# A nanobody against the SOS operon TUM protein

The target is isoform ORF95.5 of the SOS operon TUM protein.

Target sequence: MKVNITLDKDQKIGQPVIDAFQCELTKRIQSVFPSTRVTVKKGSMTGVELMGFDKDSDREALDSILQEVWEDESWR

Starting nanobody, numbered sequentially along its chain: QLQLVESGGGLVQAGGSLRLSCTASGSPLFMGWFRQGPGKEREFVAVIYSFGDLTYYVDSVKGRFTISRDNAKNTLYLQMNSLKSEDTAVYYCAAKGDDGSMRRYWGKGTRVTVSS

Modelled complex:
């Protein structure tokens, strides 16, 4: 399973923030999907690619994880 | 320091519509809305990410509220349709992940009152 997130190359977000986001997202996803590789990078085609998340419940779990990352103030 | 300024709150009759706006001084990774009703804790309403225009809503507003983001203007919108008295709250714009940190930032809020 893979999760690839591409941010707009012109968005003013520093690499340390991108690295922190990738690290936290990876920890949370791998707690549910242990073999998942997570990549967050800048590029010209913004978006999210999901590979191997074929079930509706898999997508729901990923959405919940992203929501937890959004809501949790304890990580940086 | 990311700054968020909300507008668009007001008084509306049940079944009506309002559109809230929030202008950010930067381009955060996440933007979204929370609300706090009378005597209640602040609750999540909706979020939109800067990647892929992904959105997520609390169940009570699905199909009625639409979150959107204009990245050229660094502006977040919440289109609220089919409003109910239960939607009465102060609505807060929130953001996370600016140029230098993954801090959470809050606006001062805009009041929405839905009369029956």
């Amino acid at each position: 399973m893979k999760v690839n997130i591409t941010l707009d190359k012109d968005q003013k977000i520093g690499q340390p923030v991108i690295d922190a986001f990738q690290c936290e997202l990876t920890k949370r996803i791998q707690s549910v999907f242990p073999s998942t590789r997570v990549t967050v990078k800048k590029g010209s085609m913004t978006g999210v690619e999901l590979m191997g998340f074929d079930k509706d419940s898999d997508r729901e779990a990923l959405d919940s994880i992203l929501q937890e990352v959004w809501e949790d103030e304890s990580w940086r | 320091q990311l700054q968020l300024v909300e507008s668009g709150g007001g008084l509306v009759q049940a079944g009506g519509s309002l559109r809230l706006s929030c202008t950010a001084s930067g381009s955060p990774l996440f933007m979204g809305w929370f609300r706090q009703g009378p005597g209640k804790e602040r609750e999540f309403v909706a979020v939109i990410y800067s990647f892929g225009d992904l959105t997520y809503y609390v169940d009570s507003v699905k199909g009625r509220f639409t979150i959107s983001r204009d990245n050229a203007k660094n502006t977040l919108y919440l289109q609220m349709n089919s409003l109910k008295s239960e939607d009465t709250a102060v609505y807060y714009c929130a953001a996370k992940g600016d140029d230098g940190s993954m801090r959470r930032y809050w606006g001062k809020g805009t009041r929405v009152t839905v009369s029956s």

Every structure and binding effect described here is computed, and none has been measured.

## The CDR3 and CDR2 loops

What happens when the binder's CDR3 takes D to E at position 99 and G to A at position 100?

Prediction: The mutant ranks better than the start and becomes the working design. Like the aspartate, E99 rests against target K12 and forms a main-chain hydrogen bond with target G14, but it also pairs with the backbone of K12. A100, like the glycine, only grazes target V17, though alanine may stiffen the loop. Either substitution could be responsible.

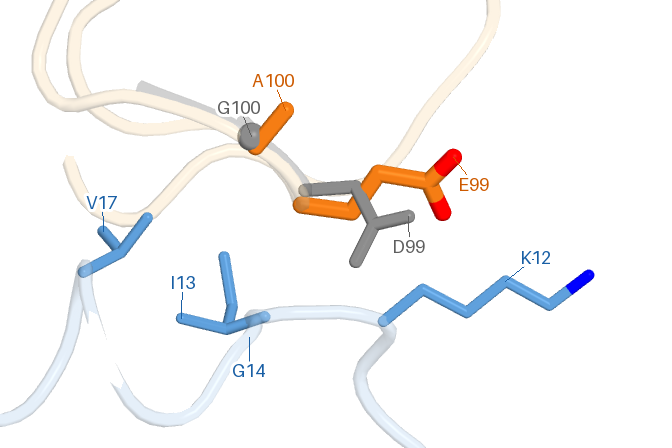
D to E at position 99 and G to A at position 100, with old side chains gray, new ones orange, and target K12, I13, G14 and V17 blue. Each close-up shows one of several predicted models, with close polar atoms joined by dashes; the text counts only contacts that most of the models share.

How does CDR2 respond to F to I at position 51 with G to L at position 52?

Prediction: This is a far poorer predicted binder than the working design. Binder F51 lies against a hydrophobic patch formed by target I5, L7, F21 and V48, while the mutant cannot be placed reliably on the target. Isoleucine may cover the patch less well than a flat ring, or the turn may need glycine's flexibility.

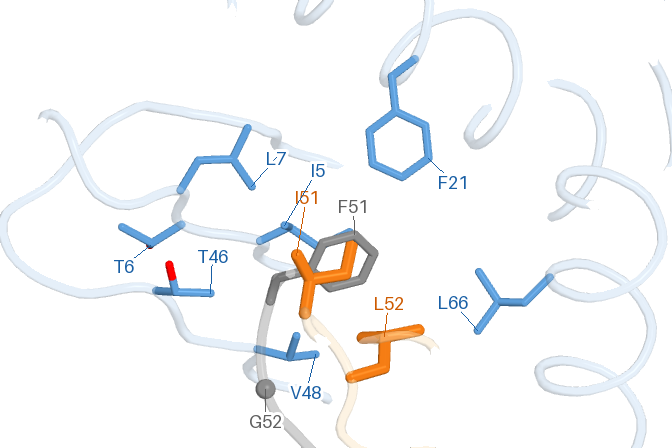
F to I at position 51 and G to L at position 52, with target residues including I5, L7, F21 and V48.

What about E to M at position 99, back in CDR3?

Prediction: It comes out far behind, with no dependable bound structure. Binder E99 bonds to target K12 and G14 through its backbone, which methionine could also offer. The side chain therefore seems to matter, perhaps because a negative charge suits the neighbouring target lysine.

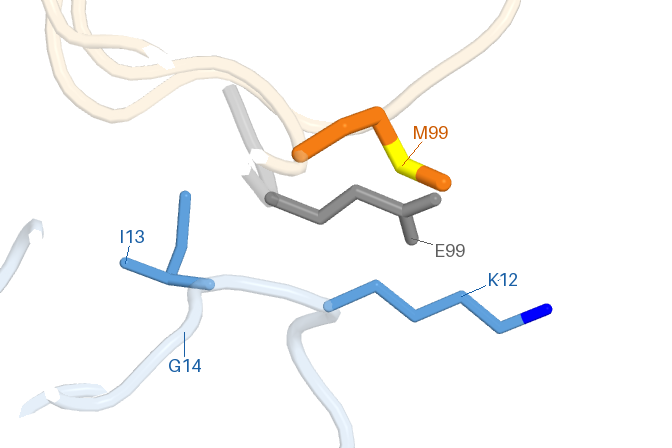
E to M at position 99, laid onto the earlier design's pose beside target K12, I13 and G14.

Where does K to L at position 96 leave the binder?

Prediction: The substitution is predicted to be strongly deleterious. K96, early in CDR3, lies along target W70 and W75 and hydrogen bonds to the backbone of target V69 and D72. Leucine offers hydrocarbon but no amino group for those carbonyls, which may be why its complex is uncertain.

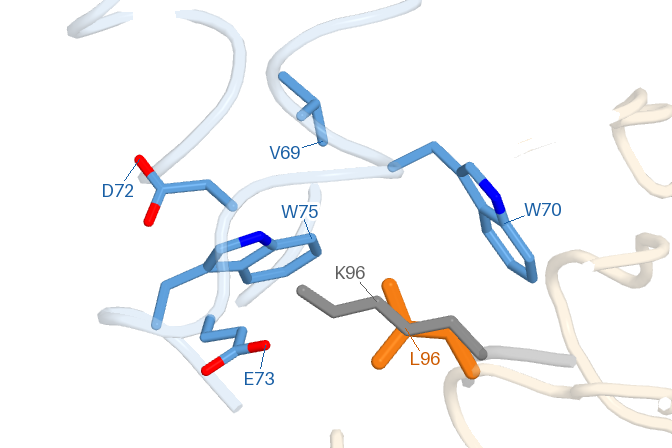
K to L at position 96, with target V69, W70, D72, E73 and W75.

## Around the target's W70

What does F to Q at position 30 do in CDR1?

Prediction: The mutant ranks far worse. Binder F30 meets the aromatic rings of target F21 and W70. The glutamine version has no trustworthy placement to inspect, but burying a polar amide among these rings would probably cost hydration with little in return.

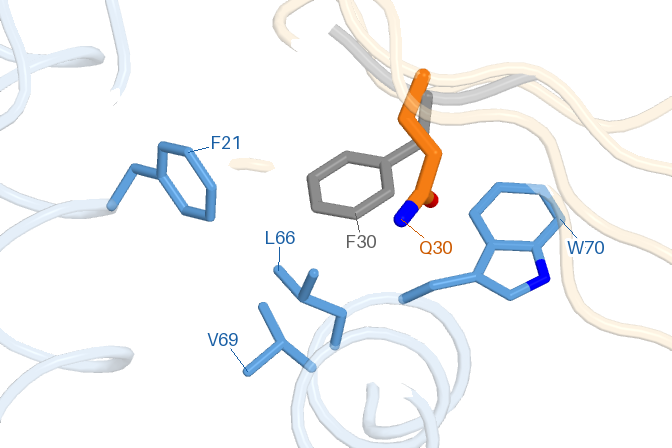
F to Q at position 30, laid onto the earlier design's pose with target F21, L66, V69 and W70.

And V to S at position 47, on the strand entering CDR2?

Prediction: It falls far behind the working design. Binder V47 helps enclose target W70, together with binder F34, F44 and A94. With serine, the binding geometry is unresolved. A smaller, polar side chain plausibly spoils the nonpolar lining around the tryptophan.

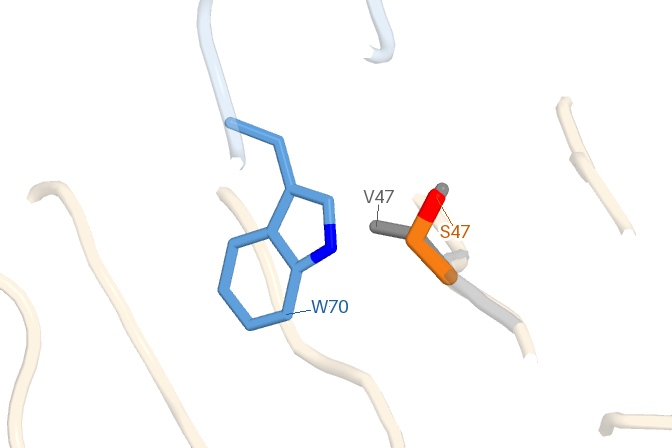
V to S at position 47, laid onto the earlier design's pose next to target W70.

How does A to V at position 95, at the base of CDR3, fare?

Prediction: The mutant is a better predicted binder, and V95 is carried forward. Both residues only brush target W70, so direct contact does not explain the gain. Elsewhere, binder F30 reaches target V69 and binder F51 reaches target L66, while binder S27, P28 and S50 lose their hydrogen bonds to target Q11. Valine may alter how the loops sit.

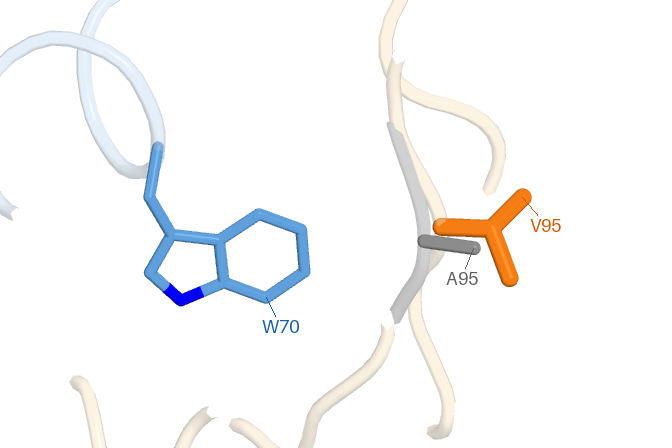
A to V at position 95, with target W70.

What follows from A to F at position 94 together with G to L at position 97?

Prediction: The pair ranks far worse, and no convincing complex emerges. Binder A94 already sits against target W70, so a phenyl ring might crowd the tryptophan out. Binder G97 skims target I13 and V17, and leucine there could distort CDR3. The effects cannot be separated.

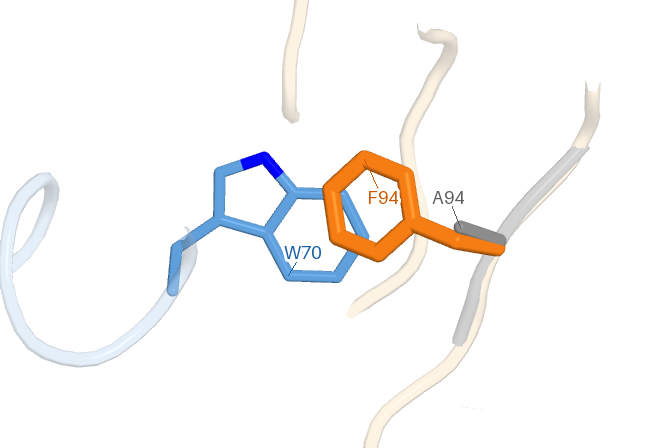
A to F at position 94, laid onto the earlier design's pose beside target W70.

## The margins of the interface

What is the effect of S to A at position 101 in CDR3?

Prediction: The mutant comes out far behind. Serine and alanine alike make only glancing contact with target V17, though binder E99 loses its packing against target I13. That seems little for so large a drop. The hydroxyl may help hold the loop's shape.

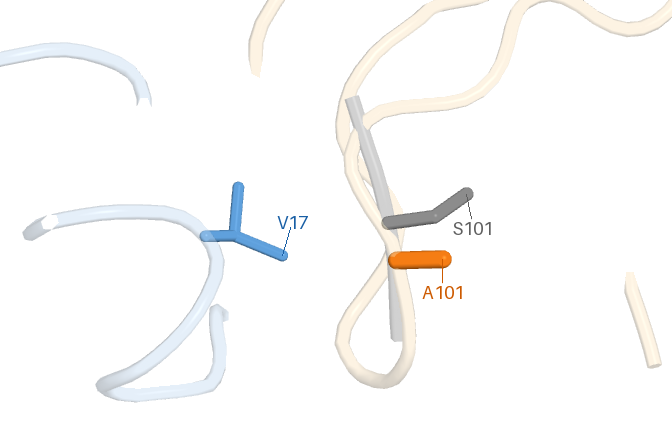
S to A at position 101, with target V17.

Suppose the binder instead takes S to T at position 101, along with G to D at position 97?

Prediction: This too is a far poorer predicted binder, and its position on the target is uncertain. Both original residues are on the fringe of target V17. Threonine keeps a hydroxyl but adds a branch, while aspartate adds charge and restricts the backbone, so either might disturb the loop.

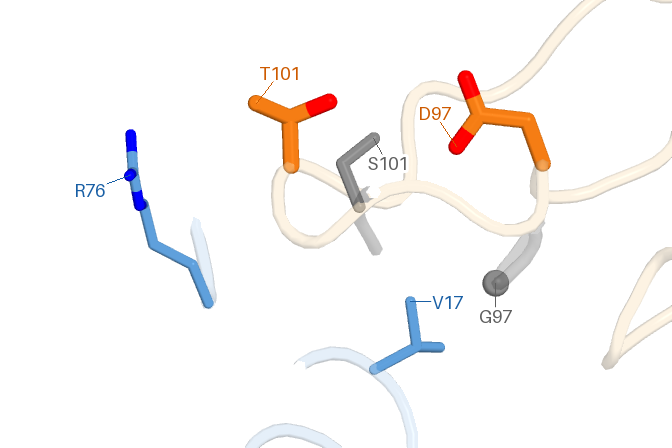
S to T at position 101 and G to D at position 97, with target V17 and R76.

How does D to G at position 53, in CDR2, compare?

Prediction: It ranks worse, so D53 stays. Neither residue holds a lasting contact with the target. Binder S27, P28 and S50 recover their hydrogen bonds to target Q11, and binder E99 slips off target I13. These shifts give no clear explanation, although glycine may loosen the turn.

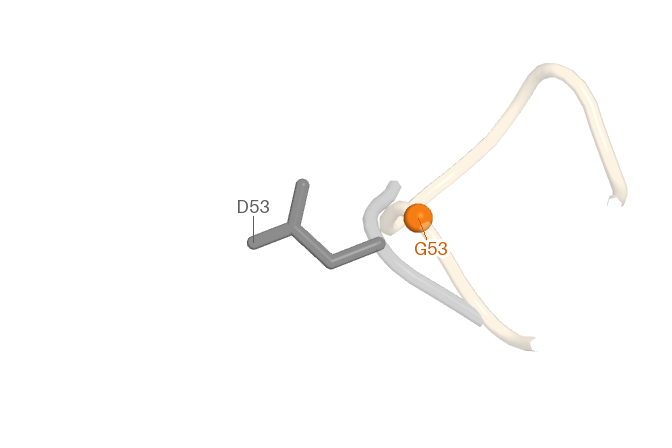
D to G at position 53, with no target residue near enough to draw.

## From the target's Q11 to the F21 and W75 surface

What comes of F to M at position 30 in CDR1?

Prediction: The substitution is predicted to be beneficial and joins the working design. Where the phenylalanine touches target F21, V69 and W70, methionine touches V69, W70 and W75. Binder Y49 picks up target F21, and binder S27 and P28 bond to target Q11 again, although some packing is lost elsewhere. Given the result with glutamine, this site seems to favor hydrophobic character without requiring a ring.

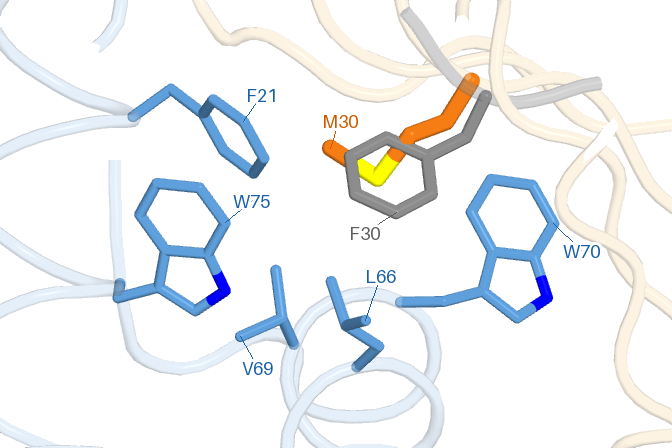
F to M at position 30, among target F21, L66, V69, W70 and W75.

What if CDR3 carries M to W at position 102?

Prediction: The mutant ranks far worse. Binder M102 nestles among target V17, F21, W75 and R76. Tryptophan keeps these partners, adds target A20 and hydrogen bonds to the backbone of V17. The contacts do not account for the decline, though fitting in the bulky ring may strain the loop.

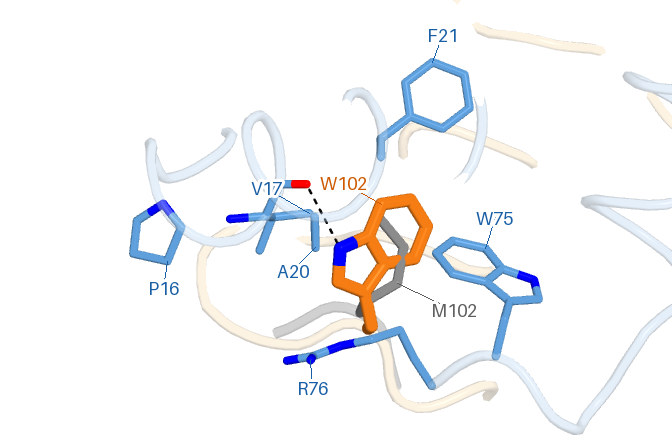
M to W at position 102, with target P16, V17, A20, F21, W75 and R76.

How does the binder take S to Y at position 50, in CDR2?

Prediction: It becomes a far poorer predicted binder. The serine hydrogen bonds to target Q11, whereas tyrosine merely leans on it, and binder M30 loses target V69. The V95 mutant ranks better despite losing the same bond, so tyrosine's bulk may be part of the cost.

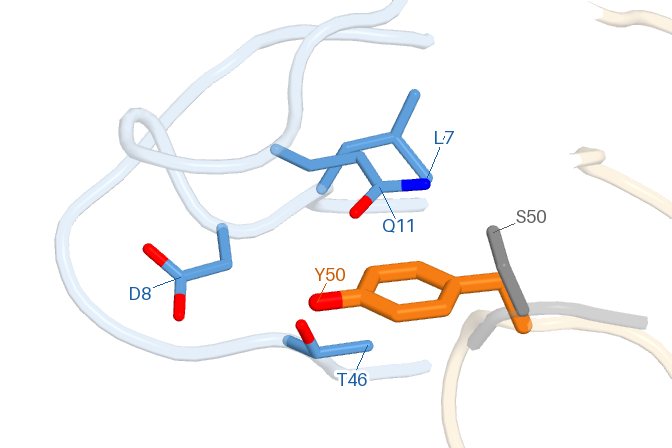
S to Y at position 50, with target L7, D8, Q11 and T46.

What results from V to A at position 95 combined with M to I at position 102?

Prediction: The mutant comes out ahead and becomes the working design, with the original alanine back at 95, still just brushing target W70. I102 keeps target V17, W75 and R76 and trades F21 for A20. Binder S27 and E99 gain hydrogen bonds to target Q11 and K12 respectively, while binder M30 loses target V69. Compact isoleucine may suit this helix face, but neither substitution is tested alone on this design.

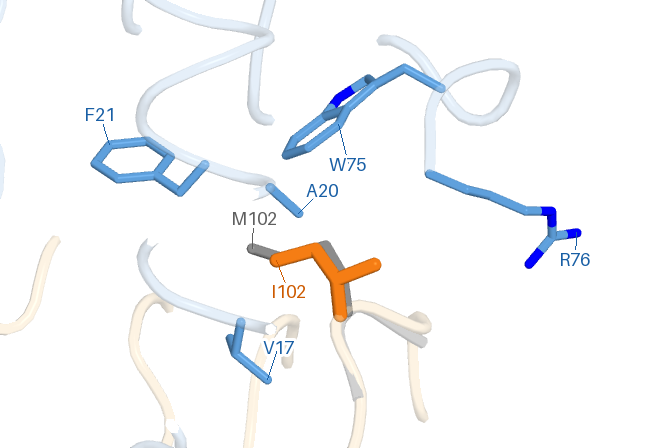
M to I at position 102, with target V17, A20, F21, W75 and R76.

## The target's D63 helix and Q11 loop

Where does Y to R at position 56, on the strand leaving CDR2, rank?

Prediction: It ranks far worse than the working design. Binder Y56 hydrogen bonds to target D63 and spreads across D63, L66 and Q67. Arginine might be expected to pair with the aspartate, yet it engages only Q67, and binder I102 loses target A20. The ring's broad coverage of the helix is probably what is missed.

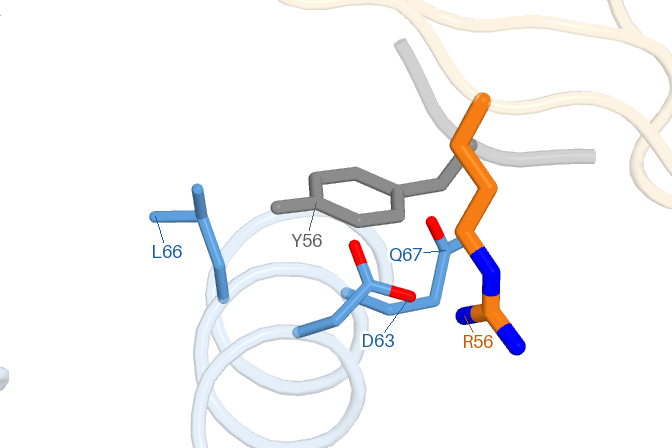
Y to R at position 56, with target D63, L66 and Q67.

And Y to N at position 56, with E to H at position 99?

Prediction: The combination is predicted to be strongly deleterious. N56 hydrogen bonds to target Q67 but gives up the tyrosine's packing and its bond to D63. H99 still touches target K12 and bonds to G14, but no longer pairs with the K12 backbone. Binder Y49, I102 and R104 also lose packing. Both substitutions may contribute.

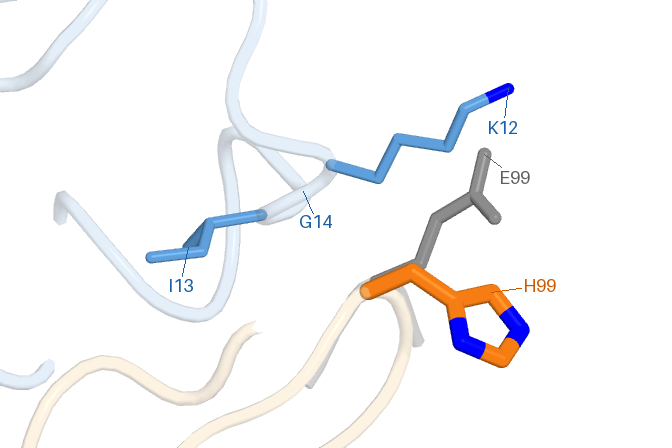
E to H at position 99, with target K12, I13 and G14.

What do P to K at position 28 and S to G at position 50 do together?

Prediction: The mutant comes out far behind. In CDR1, K28 lacks the proline's backbone hydrogen bond to target Q11, and binder S27 shifts from target Q11 to K12. G50 bonds to Q11 through its backbone, while binder M30 loses target F21. Proline may help hold CDR1 in place, though a looser CDR2 could also matter.

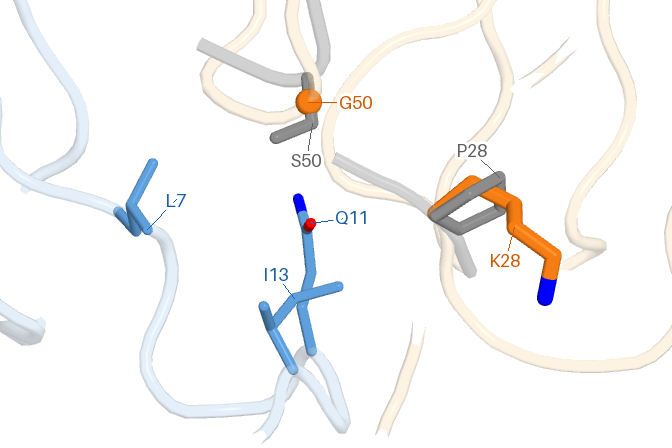
S to G at position 50 and P to K at position 28, with target L7, Q11 and I13.

What happens with A to Y at position 100 in CDR3?

Prediction: The substitution is predicted to be about neutral, and the working design keeps A100. Tyrosine, like alanine, scarcely reaches target V17, and binder M30 regains target V69 without evident benefit. This side chain probably points mostly toward solvent.

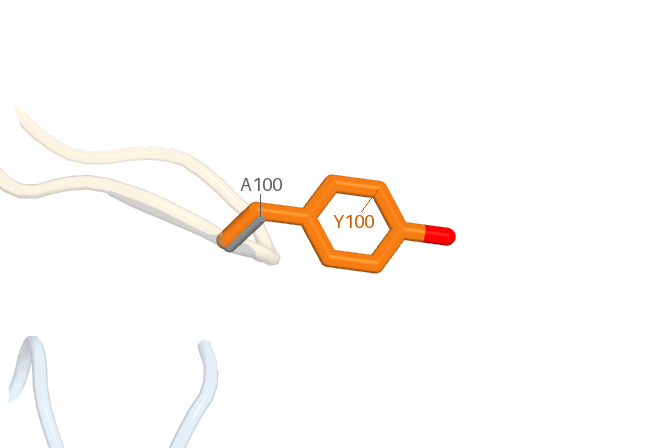
A to Y at position 100, with no target residue near enough to draw.

## The interface as a whole

The best design overall carries F to M at position 30, D to E at position 99, G to A at position 100 and M to I at position 102. It is a far better predicted binder than the start, and its interface is modelled with confidence.

Final sequence: QLQLVESGGGLVQAGGSLRLSCTASGSPLMMGWFRQGPGKEREFVAVIYSFGDLTYYVDSVKGRFTISRDNAKNTLYLQMNSLKSEDTAVYYCAAKGDEASIRRYWGKGTRVTVSS

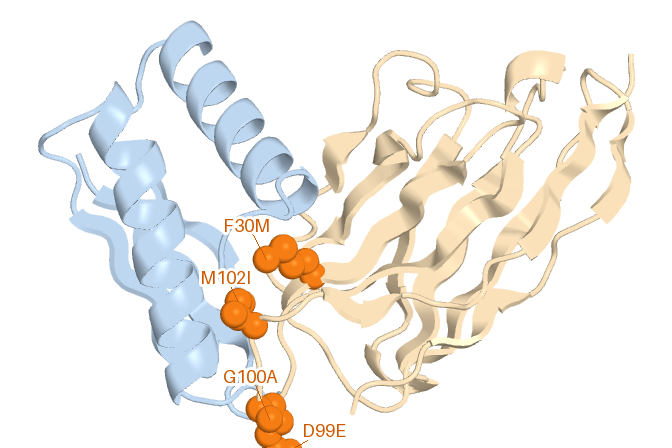
The whole final complex, with the target pale blue, the binder pale orange and side chains that differ from the start as orange spheres.

The predictions favor a binder that surrounds target W70 with nonpolar side chains, here M30, F34, F44, V47 and a small A94. They favor keeping aromatic F51 on the target's hydrophobic strands and Y56 along the helix bearing target D63, L66 and Q67. In CDR3, they favor lysine at 96 for packing and hydrogen bonding near target W75, an acidic residue at 99 beside target K12, and a medium-sized hydrophobic residue at 102 between target V17 and W75. Serines at binder positions 50 and 101 are worth keeping, while position 100 accepts alanine or tyrosine.

They disfavor polar replacements at binder positions 30 and 47, large rings at 50 and 102, and hydrophobic replacements for the charges at 96 and 99. Enlarging binder G52, A94 or G97, or replacing P28 or F51, also looks risky, though that evidence comes only from paired substitutions. On this target, the predictions favor side chains matched in size and polarity to their sites over those that simply touch more of the surface.